Designing a nanobody against an (S)-ureidoglycine aminohydrolase cupin domain

The starting design was a 121-residue nanobody set against an (S)-ureidoglycine aminohydrolase cupin domain-containing protein, possibly a single domain of it. All structures here are models, and every verdict on binding was calculated from the modelled interface, not measured.

Target sequence: MSDRLIRFDKAAMEPETGAPDKAKVRSGRPTQKTWNFEDDGNGLFAGIWESSAGEWDVEYTEWEFFHILEGVSVLTEEGGEPVKLTAGDSFVIRPGFKGRWRVVEPTKKHYVVKV

Starting nanobody: QVQLQESGGGLVQAGGSLRLSCAASRSIVRPLSSNWYRQPPGMQRELVATIAENGSTNYADSVKGRFTISRDRARNTVYLQMNSLKPEDTGVYYCNAVSLFGLGSDRRNYWGQGTQVTVSS

Here is the predicted structure of the unmutated complex.
């Protein structure tokens, strides 16, 4: 595999593990894993994210594309209606989004983030 | 897990120069910014300089034109070049790195232990 073609191979790296800031957690004890496969040195990131069940506040200052691989989550913008996220769904979140992410069934996604 | 270590502080006469280094023990995953703060004697910690991932920089008014923040990605190191030092630049200088963890601007902050800079008249 060349430096210009990168496989998202979770077995080839240890994930970063953790949880949302406790002050942002509304319910549950979500734990998260992130495998970051792309970093261009200029704020472009891409990888795999997983989380166990829970709900926490989110506020985006970055741009994010994501595609749900499995699980069930619900994303709710402040003042807006809940949006269900399931396998095969793709979304873009633009900077300024403020709301909450609820993981109903352990959720996995591909992401691309630009800061 | 990531540890930041400052070095390069010391005693210097007014008008002199120092270069501070902040080495990270490993690459920071999804970095957002690197920062230098300082705490003058008896005062609160204040932001001195920022370098964002896109390369843009920002400086406190009190140091503009005299201080330059830079980084070496290969060495996981951020620098602060301090020229034309003044006694009011005396304080403990801390490096700080901010990364994106999780979703929605969930952030991790990493702090060094600080390095003393003393500028004599």
């Amino acid at each position: 595999m060349s430096d210009r073609l990168i496989r998202f191979d979770k077995a080839a790296m240890e994930p970063e593990t953790g949880a949302p800031d406790k002050a942002k957690v509304r319910s549950g004890r979500p734990t998260q894993k992130t495998w970051n496969f792309e970093d261009d040195g200029n704020g472009l990131f891409a990888g795999i994210w997983e989380s166990s069940a829970g709900e926490w506040d989110v506020e985006y200052t970055e741009w994010e594309f994501f595609h749900i691989l499995e699980g069930v989550s619900v994303l709710t913008e402040e003042g807006g209606e809940p949006v269900k996220l399931t396998a095969g769904d793709s979304f873009v979140i633009r900077p300024g989004f403020k709301g909450r992410w609820r993981v109903v069934e352990p959720t996995k996604k591909h992401y691309v983030v630009k800061v | 897990q990531v540890q930041l270590q400052e070095s390069g502080g010391g005693l210097v006469q007014a008008g002199g120069s120092l270069r501070l280094s902040c080495a990270a023990s490993r690459s920071i995953v999804r970095p957002l910014s690197s920062n230098w703060y300082r705490q003058p004697p008896g005062m609160q910690r204040e932001l001195v300089a920022t370098i964002a991932e896109n390369g843009s920089t920002n400086y406190a008014d009190s140091v503009k034109g005299r201080f330059t923040i830079s980084r070496d990605r290969a060495r996981n190191t951020v620098y602060l070049q301090m020229n034309s030092l003044k006694p009011e630049d005396t304080g403990v200088y801390y490096c700080n790195a901010v990364s994106l963890f999780g979703l929605g601007s969930d952030r991790r902050n990493y702090w060094g232990q600080g390095t003393q800079v003393t500028v004599s008249s």

Residues are numbered sequentially along each chain, without an antibody numbering scheme. CDR3 made most of the contacts. Its Leu103 reached the target's Trp49 and Trp101, its Phe101 covered target residues 16 to 19, and its Ser105 hydrogen-bonded to the target's segment from Glu59 to Glu62. CDR1 rested on the target's Asn36, Phe45 and Val115, with CDR2 near the target's Asp39. Every change below was made to the nanobody, starting from the best design so far.

1. The first step combined E53Y in CDR2 with L103T in CDR3. Glu53 sat near the like charge of the target's Asp39, and Leu103 touched the target's Trp49, Trp101 and Lys109. Predicted affinity increased, and both changes were kept. Tyr53 lay against target Asn42, Gly43 and Val115. Thr103 still met both tryptophans and added hydrogen bonds to target Tyr60, Glu64 and Lys109. Relieving the repulsion and placing a hydroxyl in a partly polar pocket could each have helped.

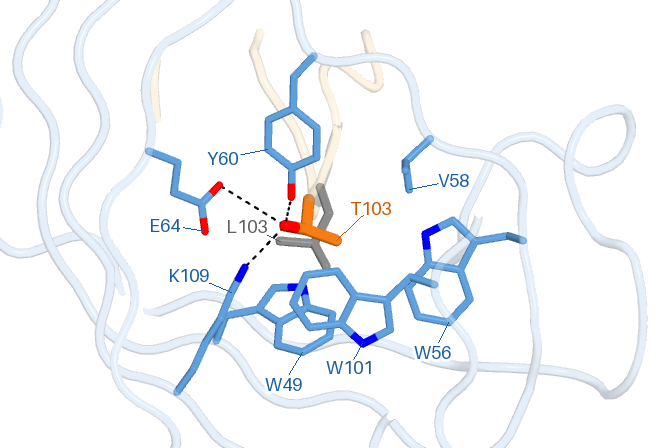
L103T beside Trp49, Tyr60, Glu64, Trp101 and Lys109, with the old side chain gray, the new one orange and the target's residues blue. The close-ups each come from a single predicted structure, whose polar contacts are dashed; the description keeps to bonds found in a majority of the models.

2. F101L and R108L altered CDR3, where Phe101 covered the target's Glu16 to Ala19 and Gln32, and Arg108 grazed the same 16 to 19 stretch. The result was a predicted loss. Leu101 reached only target Gly18 and Ala19, and Leu108 hardly met Glu16. A flat ring probably covered this exposed stretch better, though removing a positive charge near Glu16 may also have mattered.

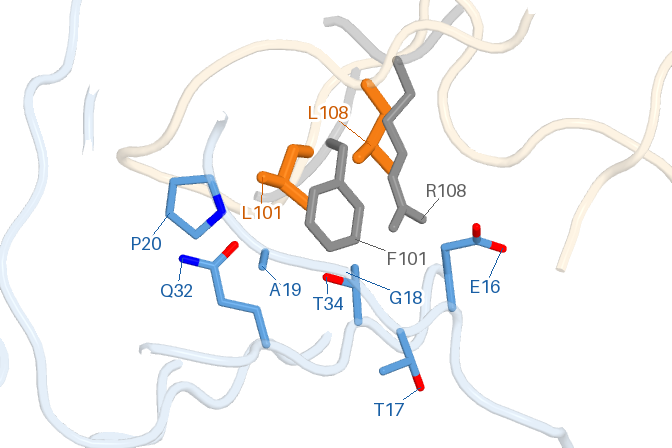
F101L and R108L with the target's Glu16 to Pro20 and Gln32.

3. Next came L100F and S105A in CDR3. Leu100 touched the target's Glu62, while Ser105 hydrogen-bonded to target Glu59, Thr61 and Glu62. Predicted affinity fell sharply. Phe100 extended to target Val113 and Val115, but Ala105 made only faint contact, and the nanobody's Gly104 lost its backbone bond to Glu59. The added nonpolar contact may have been poor compensation for those hydrogen bonds.

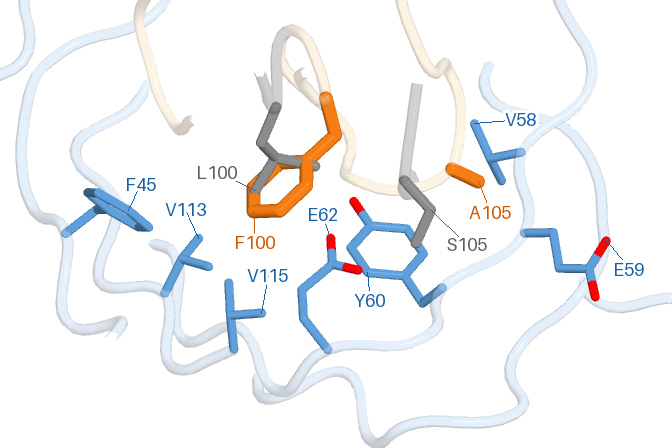
S105A and L100F with the target's Glu59, Tyr60, Glu62, Val113 and Val115.

4. L32A shortened a CDR1 residue resting on the target's Val115, and F101Y added a hydroxyl to the ring over target residues 16 to 19. A large predicted loss followed. The nanobody could no longer be placed reliably, so there were no contacts from which to draw a reason.

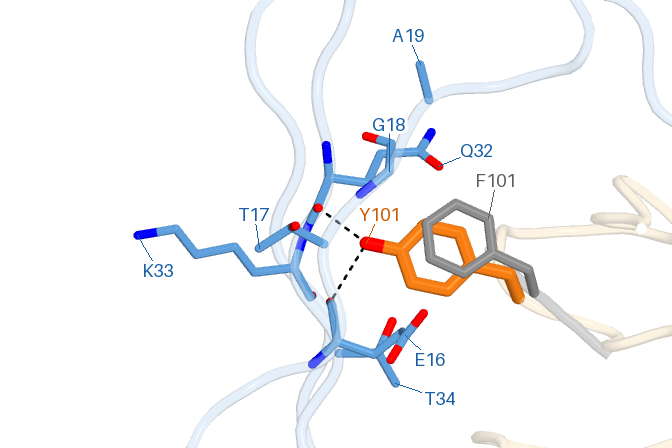
F101Y with the target's Glu16 to Ala19 and Gln32.

5. P31L replaced a CDR1 proline lying against the target's Phe45, and Y110D replaced a CDR3 tyrosine hydrogen-bonded to the target's Glu16. The pair was expected to enhance affinity and was carried forward. Leu31 only brushed Phe45, and Asp110 had no consistent partner. Elsewhere, the nanobody's Arg26 formed a salt bridge with Glu16 and its Tyr53 bonded to the backbone of target Val115, while its Gly104 and Ser105 lost hydrogen bonds. These mixed shifts did not clearly explain the gain.

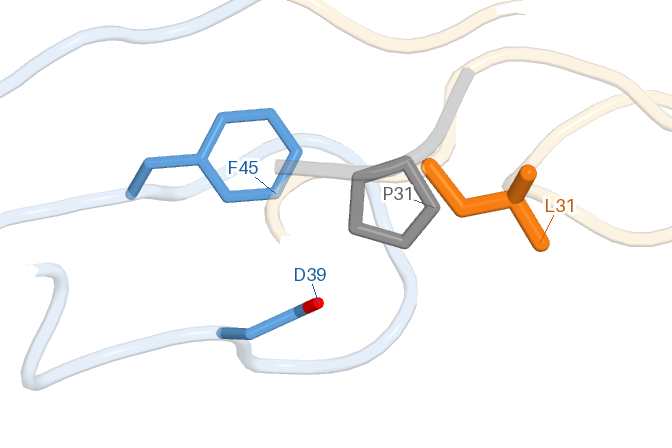
P31L with the target's Asp39 and Phe45.

6. This step made Y53N, N54S and T103P. Tyr53 contacted the target's Asn42, Gly43 and Val115, Asn54 grazed target Gly41 and Asn42, and Thr103 sat between the target's tryptophans, bonded to Tyr60. Predicted affinity decreased greatly. Asn53 met only Gly41, Ser54 stayed marginal, and Pro103 kept the tryptophan contacts without the hydrogen bond. Losing the ring, the hydroxyl or both was the likely cost.

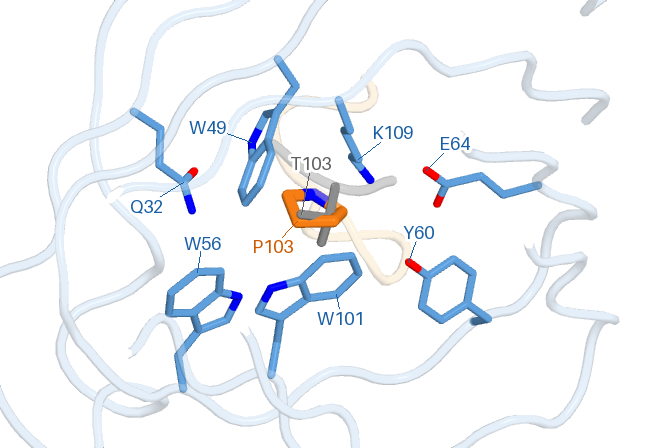
T103P with the target's Trp49, Tyr60, Trp101 and Lys109.

7. N54S was then paired with G102S and T103A. Asn54 lay at the edge of the interface, Gly102 lightly met the target's Gln32, Thr34 and Trp49, and Thr103 occupied the tryptophan pocket. The predicted loss was large. Both serines made little contact, and Ala103 gave up the close tryptophan contacts and the bond to target Tyr60. Alanine was probably too small for the pocket, although the serine at 102 may have shared the blame.

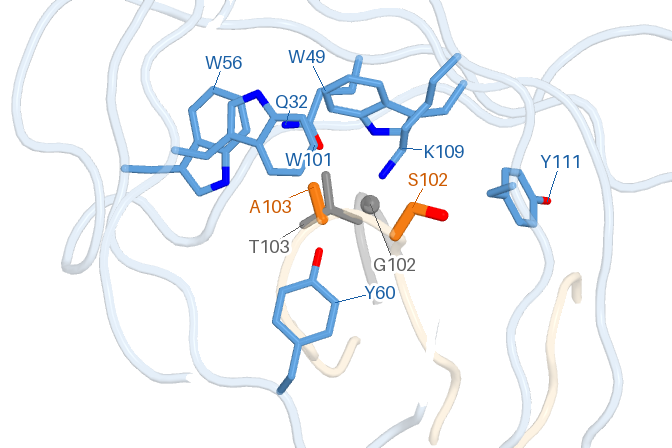
T103A and G102S with the target's Gln32, Trp49, Tyr60 and Trp101.

8. V29Y enlarged a CDR1 residue touching the target's Glu16 and Asn36, while V98I altered a CDR3 residue with no regular target partner. Predicted affinity was essentially unchanged, and neither change was kept. Tyr29 added contacts with target Met13, Pro15 and Thr34 and bonded to the backbone of Glu14. Ile98 stayed out of contact. The disappearance of the nanobody's Arg26 salt bridge and Tyr53 hydrogen bond may have offset the additions.

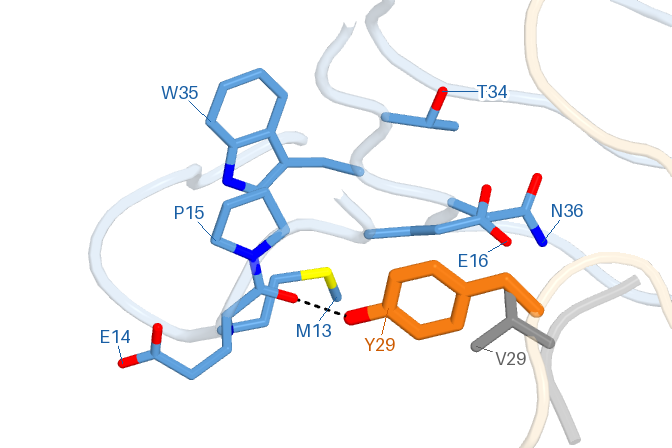
V29Y with the target's Met13 to Glu16, Thr34 and Asn36.

9. R30L replaced a CDR1 arginine lying on the target's Asn36 and Phe45, and G102Y put a ring where glycine had skirted target Gln32, Thr34 and Trp49. Together they were expected to reduce affinity severely. Leu30 kept both contacts and Tyr102 leaned on Gln32, but the nanobody's Phe101 lost target Ala19, and its Thr103 lost target Trp49 and Tyr60. Bulk at 102 may have displaced its neighbors.

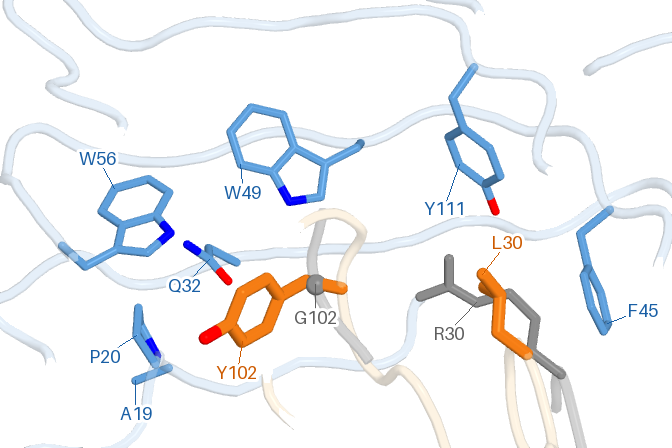
R30L and G102Y with the target's Ala19, Gln32, Phe45 and Trp49.

10. D106N and R108D changed two CDR3 charges. Asp106 formed a salt bridge with the target's Lys24, and Arg108 formed one with the target's Glu16 while bonding to the Thr17 backbone. Predicted affinity dropped steeply. Asn106 only skimmed target Pro20 and Gln32, and Asp108 found no lasting partner. Removing both bridges and bringing an acid toward Glu16 plausibly accounted for the drop.

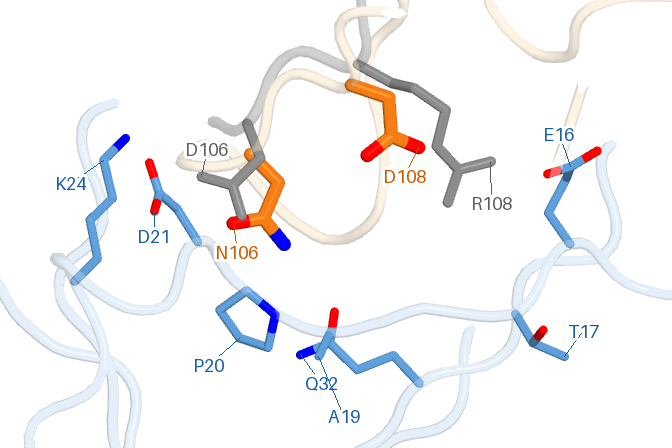
D106N and R108D with the target's Glu16, Thr17, Pro20, Lys24 and Gln32.

11. The next pair was S105Y and R108T. Ser105 now lay against the target's Val58 and Glu59, and Arg108 still held target Glu16 and Thr17. This gave a predicted loss. Tyr105 rested on target Glu59 and Tyr60, with a backbone bond to Glu62, whereas Thr108 fell out of contact. Since the tyrosine found room, the missing arginine seemed the likelier cause.

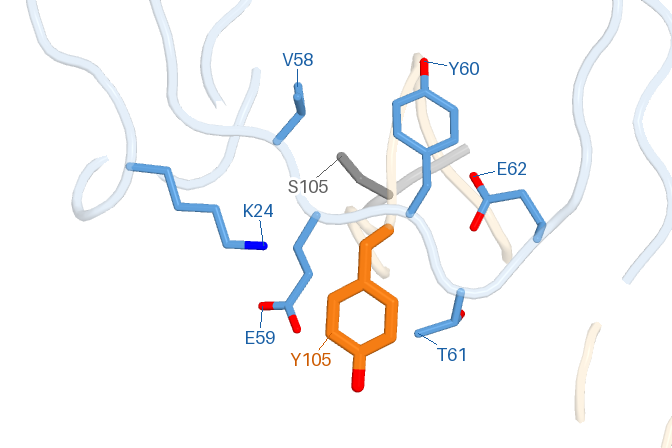
S105Y with the target's Val58 to Glu62.

12. Y53N returned alongside T103V, removing the ring on the target's Asn42, Gly43 and Val115 and the hydroxyl bonded to target Tyr60. The models indicated a large decrease in affinity. Asn53 shifted to target Asp39 and Gly41. Val103 sat against target Trp49, Trp56 and Trp101 but made no hydrogen bond. Valine closely matches threonine in shape, so the result suggested a role for the hydroxyl, although the lost ring could equally explain it.

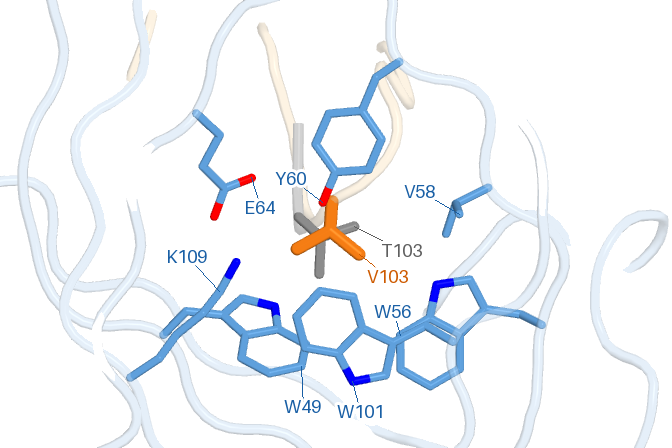
T103V with the target's Trp49, Trp56, Tyr60 and Trp101.

13. R107Y and R108L replaced adjacent CDR3 arginines, the first bonded to the target's Thr61 and Glu62 and the second to target Glu16 and Thr17. Predicted affinity decreased. Tyr107 kept only a glancing contact with Thr61, as did Leu108 with Glu16. The nanobody's Ser105 regained hydrogen bonds, but these apparently could not replace two salt bridges to an acidic surface.

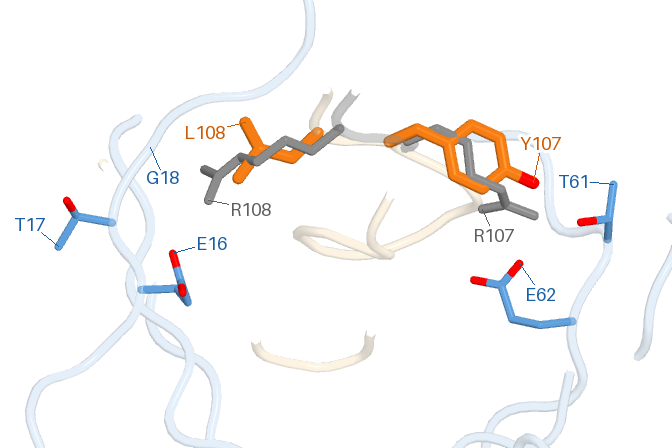
R108L and R107Y with the target's Glu16, Thr17, Thr61 and Glu62.

14. Y53W enlarged the ring on the target's Asn42, Gly43 and Val115, and D106Y replaced the partner of target Lys24. A heavy predicted loss resulted. Trp53 touched the same residues but lacked the bond to the Val115 backbone. Tyr106 lay on target Ala19 and Pro20, bonding to the Ala19 backbone. As in step 10, the loss coincided with a broken Lys24 salt bridge, which suggested that this charge pair mattered.

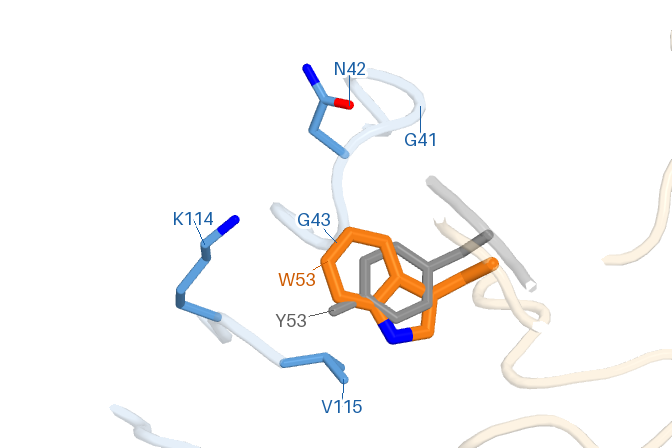
Y53W with the target's Asn42, Gly43 and Val115.

15. R30T and Y53S put small polar residues in place of the arginine on the target's Asn36 and Phe45 and the tyrosine on target Asn42, Gly43 and Val115. Expected affinity was far lower. No dependable binding arrangement emerged, leaving the cause unresolved.

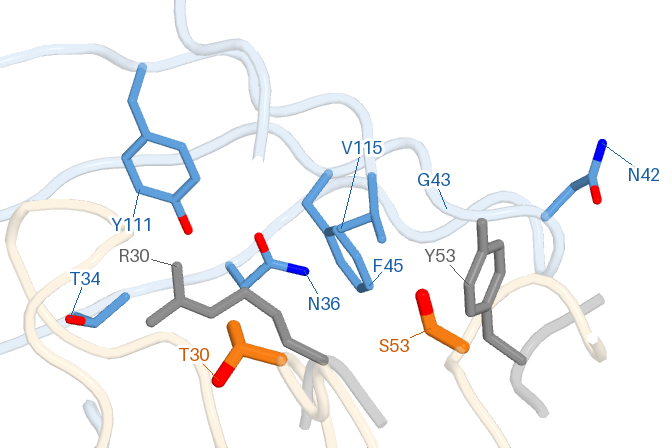
Y53S and R30T with the target's Asn36, Asn42, Gly43, Phe45 and Val115.

16. This step joined Y53R, L100F and G104Q. Tyr53 held its patch by the target's Val115, Leu100 grazed target Phe45, Glu62 and Val113, and Gly104 lightly met target Tyr60, Glu62 and Glu64. The outcome was a large predicted loss. Arg53 formed a salt bridge with target Asp39, Phe100 made fuller contact, and Gln104 lay on target Val58 and Tyr60. However, the nanobody's Leu32, Phe101 and Thr103 each lost an interaction, suggesting that the larger side chains had unsettled the fit.

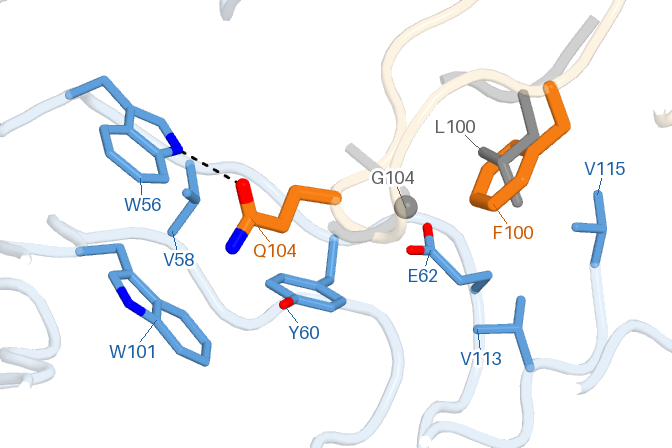
G104Q and L100F with the target's Val58, Tyr60, Glu62, Val113 and Val115.

17. V29Y was tried again, with N58D in CDR2 and the reversion D110Y. Val29 touched the target's Glu16 and Asn36, while Asn58 and Asp110 had no regular partners. The combination brought a predicted gain and became the best design so far. Tyr29 made the broad contact seen in step 8, and Asp58 remained unengaged. Tyr110 bonded to Glu16 again as the nanobody's Arg26 let go, and its Ser105 recovered bonds to target Thr61 and Glu62. Because V29Y had given no predicted gain in step 8, its benefit, if any, probably depended on the accompanying changes.

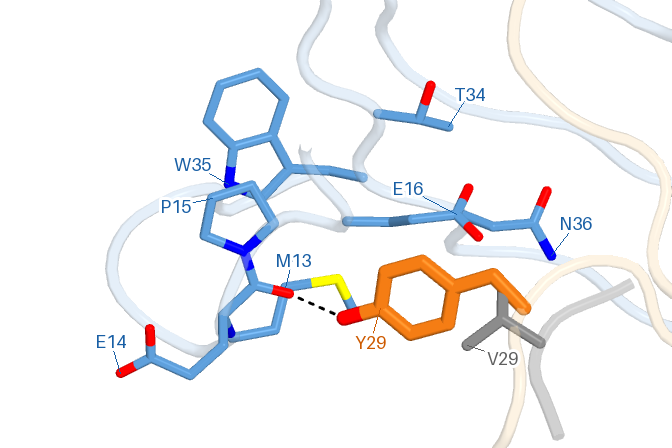
V29Y beside the target's Met13, Glu14, Pro15, Glu16, Thr34 and Asn36.

18. Y53S and G102S placed serines where tyrosine had covered the target's Asn42, Gly43 and Val115 and glycine had skirted target Gln32, Thr34 and Trp49. Predicted affinity decreased markedly. Ser53 scarcely reached the target. Ser102 hydrogen-bonded to Gln32 and Trp49, but the nanobody's Thr103 lost target Trp101 and its Gly104 lost target Tyr60. The new bonds apparently did not repay the missing ring and the disturbed loop.

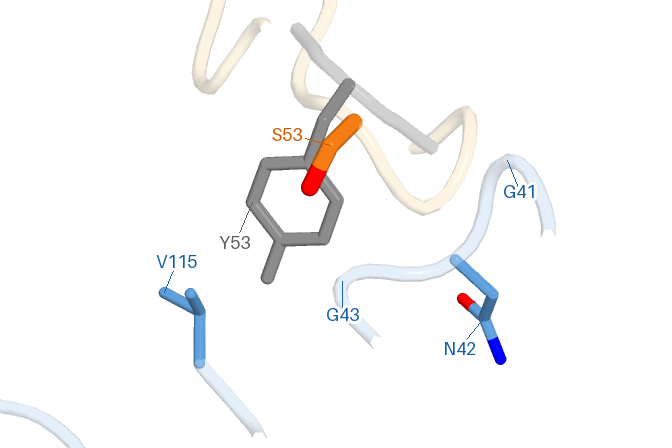
Y53S with the target's Gly41 to Gly43 and Val115.

19. G102Y and G104F replaced the glycines flanking the nanobody's Thr103, one close to the target's Gln32, Thr34 and Trp49, the other bonded through its backbone to target Tyr60. The pair was expected to reduce affinity greatly. Tyr102 made little contact, while Phe104 spread across the target's tryptophan pocket. The nanobody's Tyr29 and Arg30 lost contacts, so accommodating the rings may have shifted CDR1 as well.

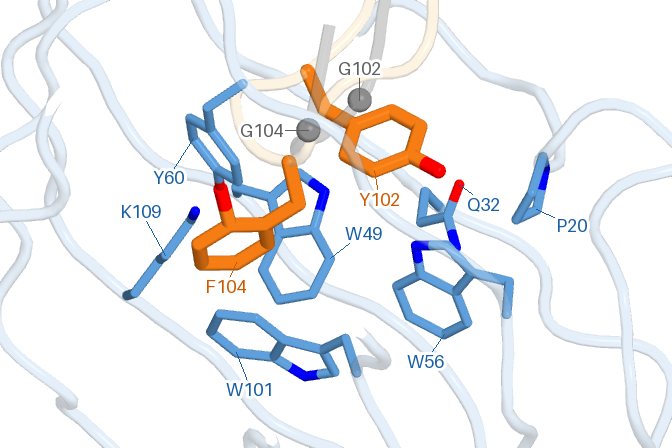
G104F and G102Y with the target's Gln32, Trp49, Tyr60, Trp101 and Lys109.

The best design overall came from step 17 and carried V29Y, P31L, E53Y, N58D and L103T. Its interface was modelled with confidence, and its predicted affinity was far above that of the starting design.

Final nanobody: QVQLQESGGGLVQAGGSLRLSCAASRSIYRLLSSNWYRQPPGMQRELVATIAYNGSTDYADSVKGRFTISRDRARNTVYLQMNSLKPEDTGVYYCNAVSLFGTGSDRRNYWGQGTQVTVSS

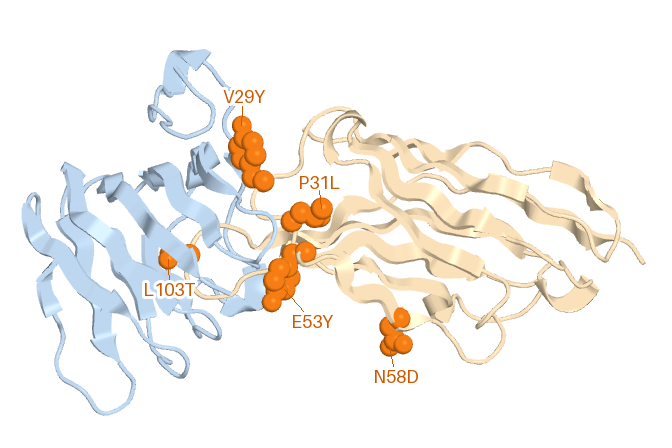
The whole final complex, with the target pale blue, the nanobody pale orange and the side chains that differ from the start as orange spheres.

Because changes were always made in groups, the preference at any one position remained an inference. In CDR3, the predictions favored a compact, hydroxyl-bearing Thr103 that could touch the target's Trp49 and Trp101 while bonding to Tyr60 and Lys109, with glycines on either side. They also favored Phe101 over the target's 16 to 19 stretch and Ser105 as a hydrogen-bonding partner for target Glu59 to Glu62. The preferred charges complemented the target's, with Asp106 facing Lys24, Arg107 near Thr61 and Glu62, and Arg108 facing Glu16.

Outside CDR3, the predictions favored Tyr53 against the target's Asn42, Gly43 and Val115, supported by Arg30 on target Asn36 and Phe45 and by Leu32 on Val115. The evidence for the nanobody's Tyr29 and Tyr110, both beside target Glu16, depended on context. By these predictions, a binder should avoid an acid facing the target's Asp39, a small residue at 53, side chains at 102 or 104, and the loss of its CDR3 charges. Extra contacts tended to bring no predicted benefit when they came at the expense of existing ones.